# Shaping a nanobody against an MmcQ-like protein

A phenylalanine sits in a surface loop of our target, an MmcQ-like protein from Bacteroidota, and the starting nanobody gathered much of its binding face around that aromatic ring. All structures and binding outcomes here were computed, and none was measured.

Target sequence: MYIERLREYCLSLPHVLESFPFDETTLVFKVGGKIFALIGLEHSPGYICLKCDPDEAIRLREHYSAVEAAYHMNKTHWNGITLGRDMPLEEVKRWVKHSYDLVYSRLSKQARQALIDNTTTQ

Starting nanobody: EVQLVESGGGLVQPGGSLTLSCAASGFTVSDSPNAWYRQAPGKKRELVAGVTPDSRTNYMDSVKGRFTISRDNAKNSVYLQMNSLRAEDTAVYYCAALVSGEDIEIYWGQGTLVTVSS

The two are predicted to dock like this:
Amino acid sequence: MYIERLREYCLSLPHVLESFPFDETTLVFKVGGKIFALIGLEHSPGYICLKCDPDEAIRLREHYSAVEAAYHMNKTHWNGITLGRDMPLEEVKRWVKHSYDLVYSRLSKQARQALIDNTTTQ
Amino acid sequence: EVQLVESGGGLVQPGGSLTLSCAASGFTVSDSPNAWYRQAPGKKRELVAGVTPDSRTNYMDSVKGRFTISRDNAKNSVYLQMNSLRAEDTAVYYCAALVSGEDIEIYWGQGTLVTVSS
């Protein structure tokens, strides 16, 4: 339920594709070929990795017990959030949008043009 | 820059074996999830085997017990040992890696063809 709401929110963002690229339990969301969110489906109660502004990432880790440097990822730019702890779902969604915007802003001109030229989901 | 180069494909008889190699550059394979995918003509690309940075492996059901994914960190390479090959294993095999820098991306090799026929 909590994970499904996050999944639905991720898919509601423009040009988002979901997949399981490495196993059956790590759900990945991409825009323009770049990942902005990963959800670990076997984690209880759930775990999402998101890109975050480095200063905001530190502030979130200090404020929320749910937030840590993302496991096996760039610790400066990526947080892991344990779902169902001290961060409400609606705030997790805001950080999903933040991650999406950061990733989208770094897309190459060619990647953005490909999204414009190809509006159908593949 | 990040590159993945597959090799080791070829023509083999049913029941035979092949070892596929994936030479990586621009990142350290032990820091990334790695996978082998395959795509047969007219079919979707499908996940065959994966390995995590902490060396946990997973396999599609039809290849369990026949295929083994591994890494050689000294050579910065990923391997797929394929034994007891069947005609339905015929496909182009692709190496993939999830590479994390400021952005996280999935990189793909160009593929290597495996043909299993008598």
């Amino acid at each position: 339920m909590y994970i499904e709401r996050l999944r639905e929110y991720c898919l509601s963002l423009p040009h988002v594709l979901e997949s399981f690229p490495f196993d059956e339990t790590t759900l990945v969301f991409k825009v323009g070929g770049k990942i902005f969110a990963l959800i670990g489906l076997e984690h209880s109660p759930g775990y999402i990795c998101l890109k975050c502004d480095p200063d905001e990432a530190i502030r979130l880790r200090e404020h929320y017990s749910a937030v840590e440097a993302a496991y096996h990822m760039n610790k400066t730019h990526w947080n892991g959030i344990t779902l169902g702890r001290d961060m409400p779902l609606e705030e997790v969604k805001r950080w999903v949008k933040h991650s999406y915007d950061l990733v989208y802003s770094r897309l190459s001109k060619q990647a953005r043009q490909a999204l414009i030229d190809n509006t159908t989901t593949q | 820059e990040v590159q993945l180069v597959e090799s080791g494909g070829g023509l083999v008889q049913p029941g035979g074996s092949l070892t596929l190699s994936c030479a990586a550059s621009g990142f350290t394979v032990s820091d990334s999830p790695n996978a082998w995918y395959r795509q047969a003509p007219g079919k979707k690309r499908e996940l065959v085997a994966g390995v995590t940075p902490d060396s946990r492996t997973n396999y599609m059901d039809s290849v369990k017990g026949r295929f083994t994914i591994s890494r050689d960190n000294a050579k910065n390479s990923v391997y797929l040992q394929m034994n007891s090959l069947r005609a339905e294993d015929t496909a182009v095999y692709y190496c993939a890696a999830l590479v994390s820098g400021e952005d996280i991306e999935i990189y793909w090799g160009q593929g290597t063809l495996v043909t299993v026929s008598s």

Numbering runs sequentially along each chain, without an antibody scheme. The ring, target Phe22, was surrounded by binder Pro33, Ala35, Leu47, Leu98 and Ile106. The nanobody's third binding loop, CDR3, also covered a hydrophobic patch (target Ile35, Met73 and Trp78) and paired its acidic residues with target Lys34, Lys51 and Arg106.

Each variant was built on and compared with the current lead, initially this starting design.

## 1. A35I/D103W

For A35I/D103W, predicted binding was lower. Binder Ala35, in CDR1, had rested against target Phe22, while Asp103, in CDR3, formed salt bridges with target Lys51 and Arg106. The variant could not be placed reliably. Crowding the ring or losing the charge pairs could be responsible.

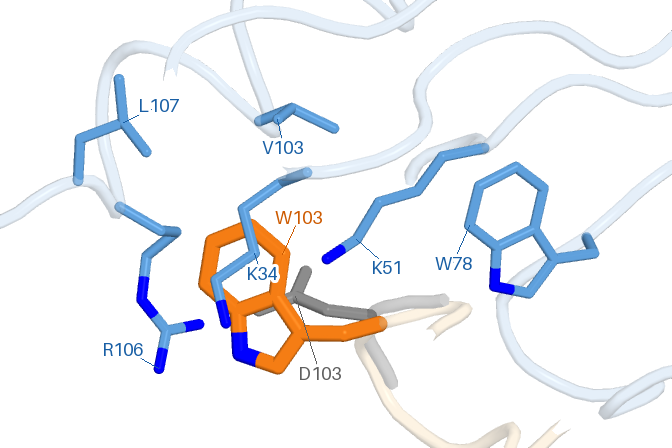
D103W, with the old side chain gray, the new one orange, and target residues including Lys51, Trp78 and Arg106 blue. Here and below, any dashes link polar atoms that lie close in one sampled model; some don't hold up in repeat predictions, and the text doesn't count them.

## 2. D31E

For the D31E variant, modelled binding probably persisted unchanged, and the edit was not kept. Both acids only grazed target His72 from CDR1, so the extra length apparently found nothing useful.

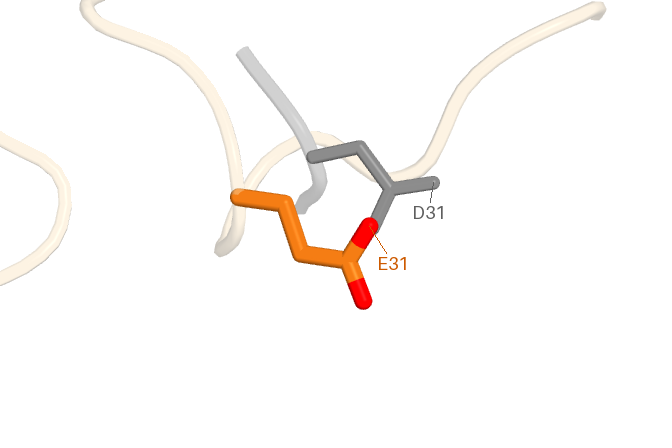
D31E, with no target residue near enough to draw.

## 3. I104L

Consider I104L, which improved predicted binding and became the current lead. Either side chain at this CDR3 position lay against target Ile35, Met73 and Trp78, although binder Glu102 stopped packing against target Lys51. Leucine branches farther from the backbone and may fit the patch more comfortably, but the contacts alone did not explain the gain.

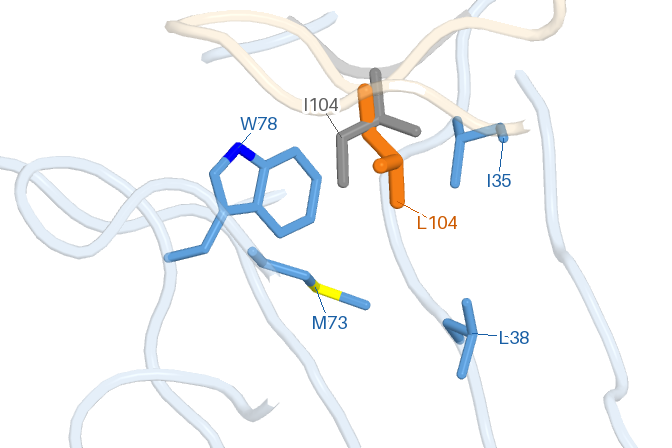
I104L beside target Ile35, Leu38, Met73 and Trp78.

## 4. R56K

In the presence of R56K, computed binding appeared unaffected, and arginine stayed. Neither residue at this CDR2 position held a steady target contact, and both carry a positive charge. Binder Ile106 picked up a contact with target Ile35, to no evident benefit.

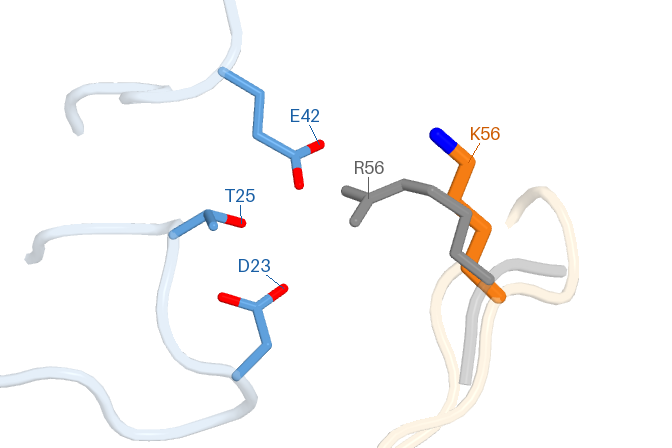
R56K near target Asp23, Thr25 and Glu42.

## 5. R56Y/G101A

The R56Y/G101A variant was predicted to be a far weaker binder than the current lead. Binder Tyr56, like the arginine, made no lasting contact. In CDR3, Gly101 had brushed target Asn74 and Trp78, and alanine also brushed His77. These contacts explained little; lost charge or altered loop flexibility might have contributed.

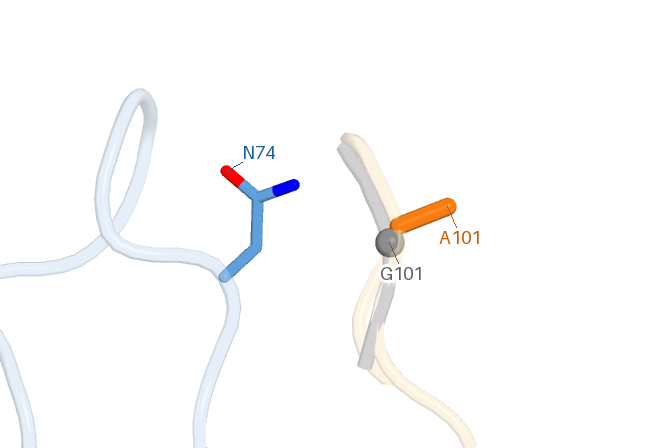
G101A next to target Asn74.

## 6. I106L

The effect of I106L on predicted binding was negative. Isoleucine at this CDR3 position touched target Pro21 and Phe22, whereas leucine kept only Phe22. The swap that helped at binder position 104 thus hurt here, suggesting that shape matters even at equal size.

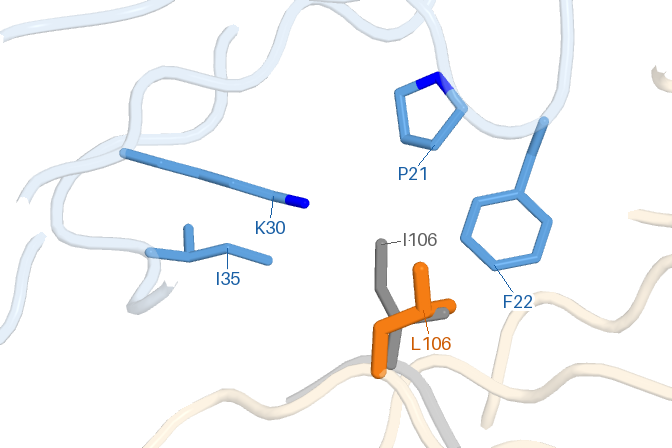
I106L among target Pro21, Phe22, Lys30 and Ile35.

## 7. L98V

For L98V, computed binding was far lower. Binder Leu98, in CDR3, had pressed against target Phe22, and with valine no dependable pose emerged. The shorter side chain may have left a gap beside the ring.

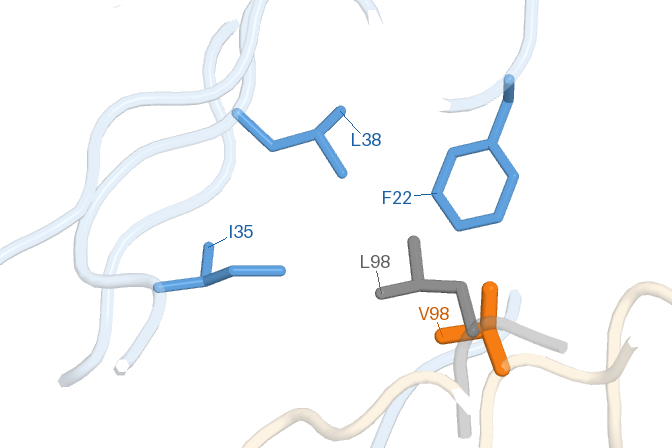
L98V with target Phe22, Ile35 and Leu38.

## 8. L104E

For the L104E variant, modelled binding deteriorated. Glutamate still lay against target Ile35, Met73 and Trp78, and binder Asp103 even gained a salt bridge to target Lys34. The likely cost was pulling a charged group out of water onto a greasy surface.

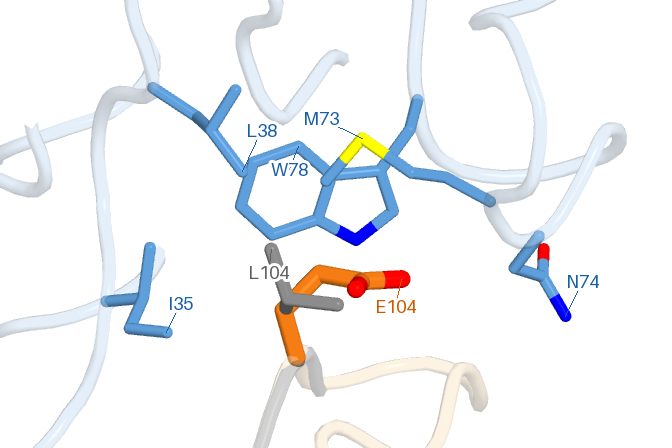
L104E facing target Ile35, Met73 and Trp78.

## 9. R56N

Consider R56N, which worsened predicted binding. Neither side chain had a steady target partner, so direct contacts offered no explanation. Since lysine was tolerated while the asparagine and tyrosine variants suffered, a positive charge here may attract the nearby target acids Asp23 and Glu42.

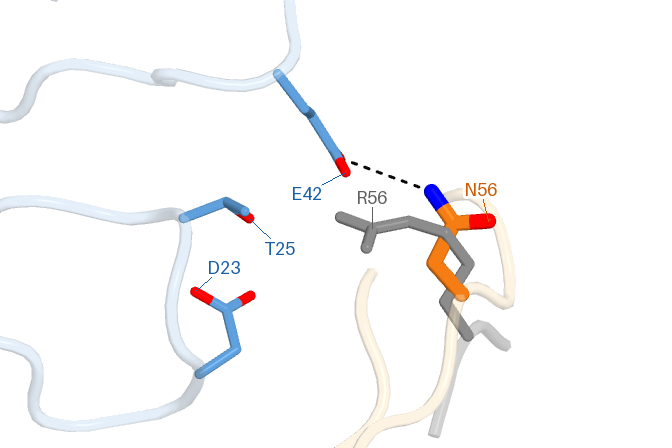
R56N near target Asp23, Thr25 and Glu42.

## 10. D31N/D103E

With D31N/D103E, computed binding appeared diminished. Binder residue 31 still skimmed target His72, and Glu103 preserved the salt bridges to target Lys51 and Arg106. However, binder Glu102 no longer packed against that arginine. The longer acid may have disturbed its neighbour, though neither edit was tested alone.

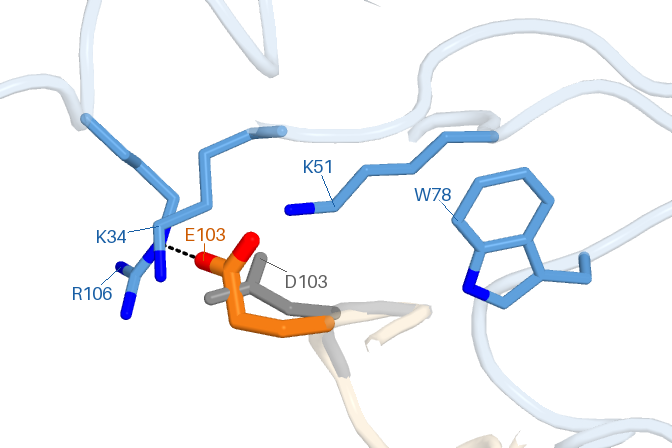
D103E with target Lys34, Lys51, Trp78 and Arg106.

## 11. L104D

The L104D variant was predicted to bind far more weakly than the current lead. Leucine had covered target Ile35, Met73 and Trp78, but aspartate gave no trustworthy pose. It brings glutamate's charge with less hydrocarbon for packing, which may explain the steeper fall.

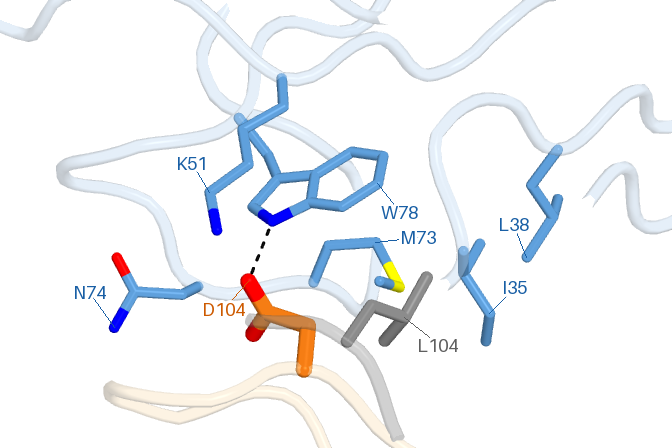
L104D amid target residues including Ile35, Met73 and Trp78.

## 12. D31G

The effect of D31G on modelled binding was neutral, so aspartate stayed. The glancing contact with target His72 survived removal of the side chain, suggesting that it contributed little.

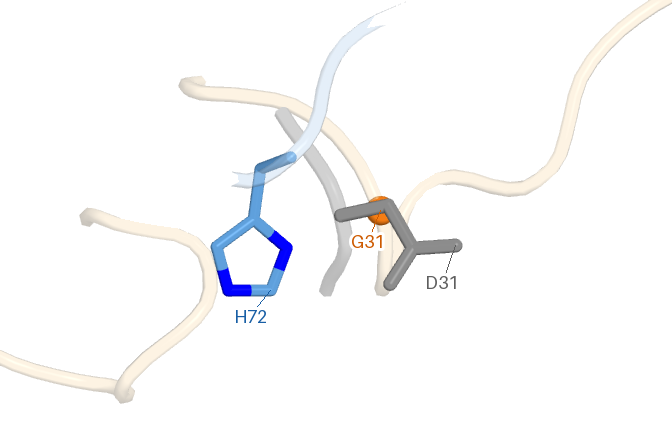
D31G beside target His72.

## 13. S100T/I106N

For S100T/I106N, predicted binding was much lower. In CDR3, Ser100 had touched target Met73 and Asn74 and hydrogen-bonded to the latter's backbone, while Ile106 met target Pro21 and Phe22. The variant had no reliable placement. A polar amide beside the ring, an extra methyl near the hydrogen bond, or both could account for that.

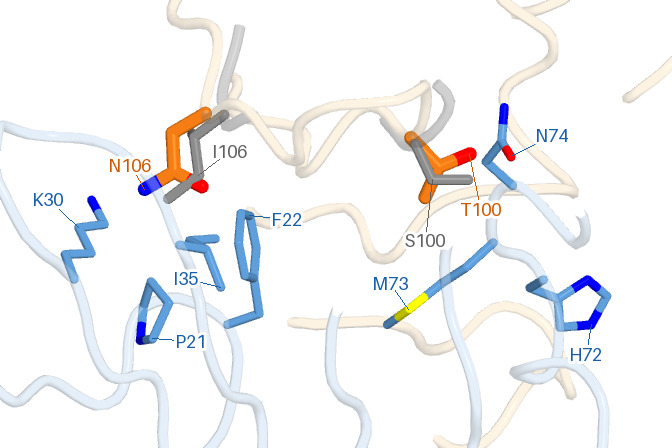
S100T/I106N with target residues including Pro21, Phe22, Met73 and Asn74.

## 14. G50L

For the G50L variant, computed binding deteriorated sharply. Gly50, in CDR2, had lightly touched target Phe22, while leucine found no steady partner. Binder Pro33 lost its packing on target Phe22, as did binder Asn58 on target Asp23. New contacts appeared elsewhere, including binder Tyr37 with the ring, suggesting that the bulk shifted the whole pose.

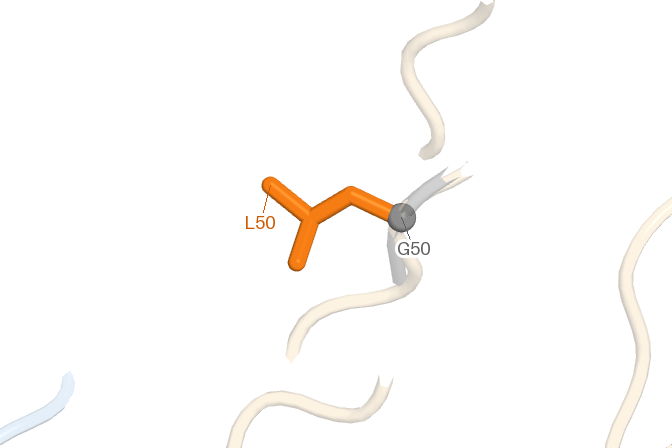
G50L, with the old binder laid onto the new pose and no target residue near enough to draw.

## 15. T52R/G101R

Consider T52R/G101R, which improved predicted binding and joined I104L in the current lead. Thr52, in CDR2, had hardly reached target Asp23, whereas arginine hydrogen-bonded to target Thr25 and formed a salt bridge with Glu42. Binder Arg101, like the glycine, only grazed target Asn74 and Trp78. Elsewhere, binder Ala96 gained packing on target Phe22, and binder Ser100 lost it on target Asn74. The new polar contacts are a plausible explanation, but the two edits were never separated.

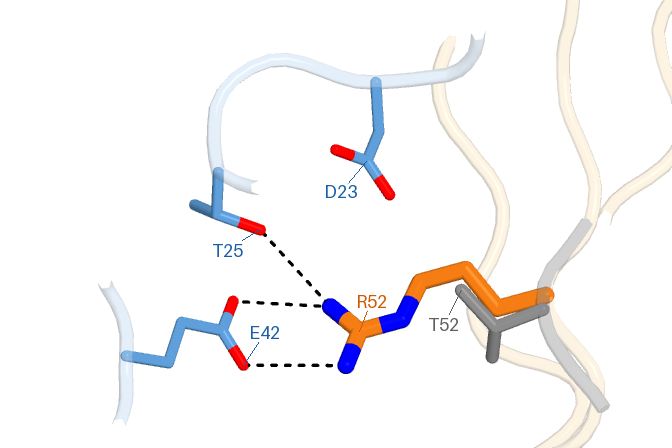
T52R with target Asp23, Thr25 and Glu42.

## 16. G50Q/R101N

In the presence of G50Q/R101N, modelled binding appeared greatly diminished. Both positions went from faint to definite contact: binder Gln50 packed against target Phe22, and binder Asn101 made a backbone hydrogen bond to target Asn74. Yet binder Asn58 lost its hydrogen bond to the target's Phe22 backbone and its packing on Asp23. The echo of G50L suggests crowding at position 50, although R101N may share the blame.

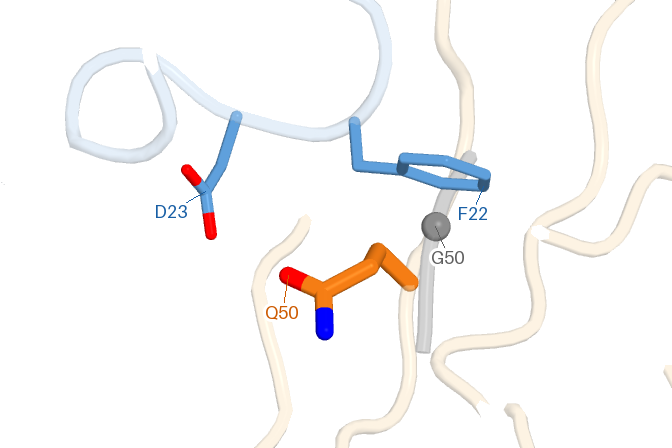
G50Q beside target Phe22 and Asp23.

## 17. P33M

The P33M variant was predicted to be a stronger binder than the current lead, and replaced it. Proline at this CDR1 position had rested on target Phe22. Methionine kept that contact and also reached target Thr26, while binder Ala96 lost touch with the ring. The long, flexible side chain probably filled space beyond proline's reach.

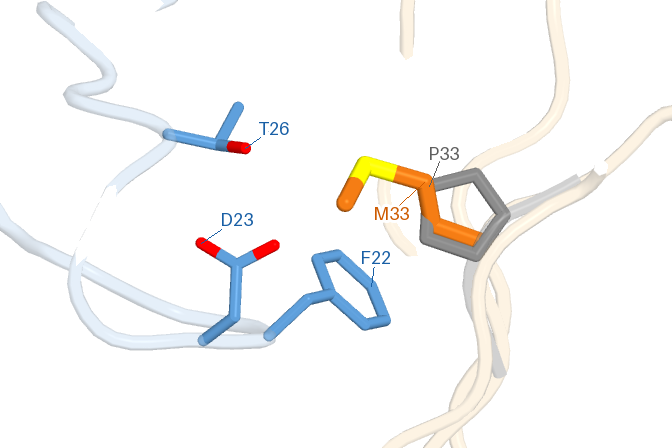
P33M with target Phe22, Asp23 and Thr26.

## What this target wants

The best design overall carried P33M/T52R/G101R/I104L. Its interface was modelled with confidence, and its predicted binding was far better than the starting nanobody's.

Final nanobody: EVQLVESGGGLVQPGGSLTLSCAASGFTVSDSMNAWYRQAPGKKRELVAGVRPDSRTNYMDSVKGRFTISRDNAKNSVYLQMNSLRAEDTAVYYCAALVSREDLEIYWGQGTLVTVSS

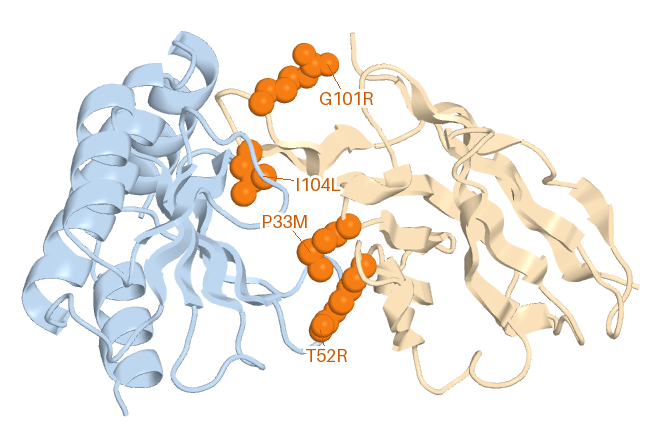
The final complex, with the target pale blue, the binder pale orange and the side chains that differ from the start as orange spheres.

The predictions favor a closely fitted hydrophobic collar around target Phe22, built from binder Met33, Ala35, Leu47, Leu98 and Ile106. Binder Tyr37 and Asn58 hydrogen-bond to that loop's backbone, and Gly50 appears to leave the necessary room. On the patch formed by target Ile35, Met73 and Trp78, leucine was the best residue tried at binder position 104, with Ser100 bonding to the backbone of target Asn74 nearby.

Around this core, they favor complementary charge. Binder Glu102 and Asp103 paired with target Lys51 and Arg106, and binder Glu105 with target Lys34. In the final model, binder Arg52 bridged target Asp23 and Glu42, and binder Arg56 also reached that glutamate.

The changes to avoid in the binder, by these predictions, are bulk at 50, a shorter side chain at 98, an acid at 104, loss of positive charge at 56, and even the modest swap of isoleucine for leucine at 106.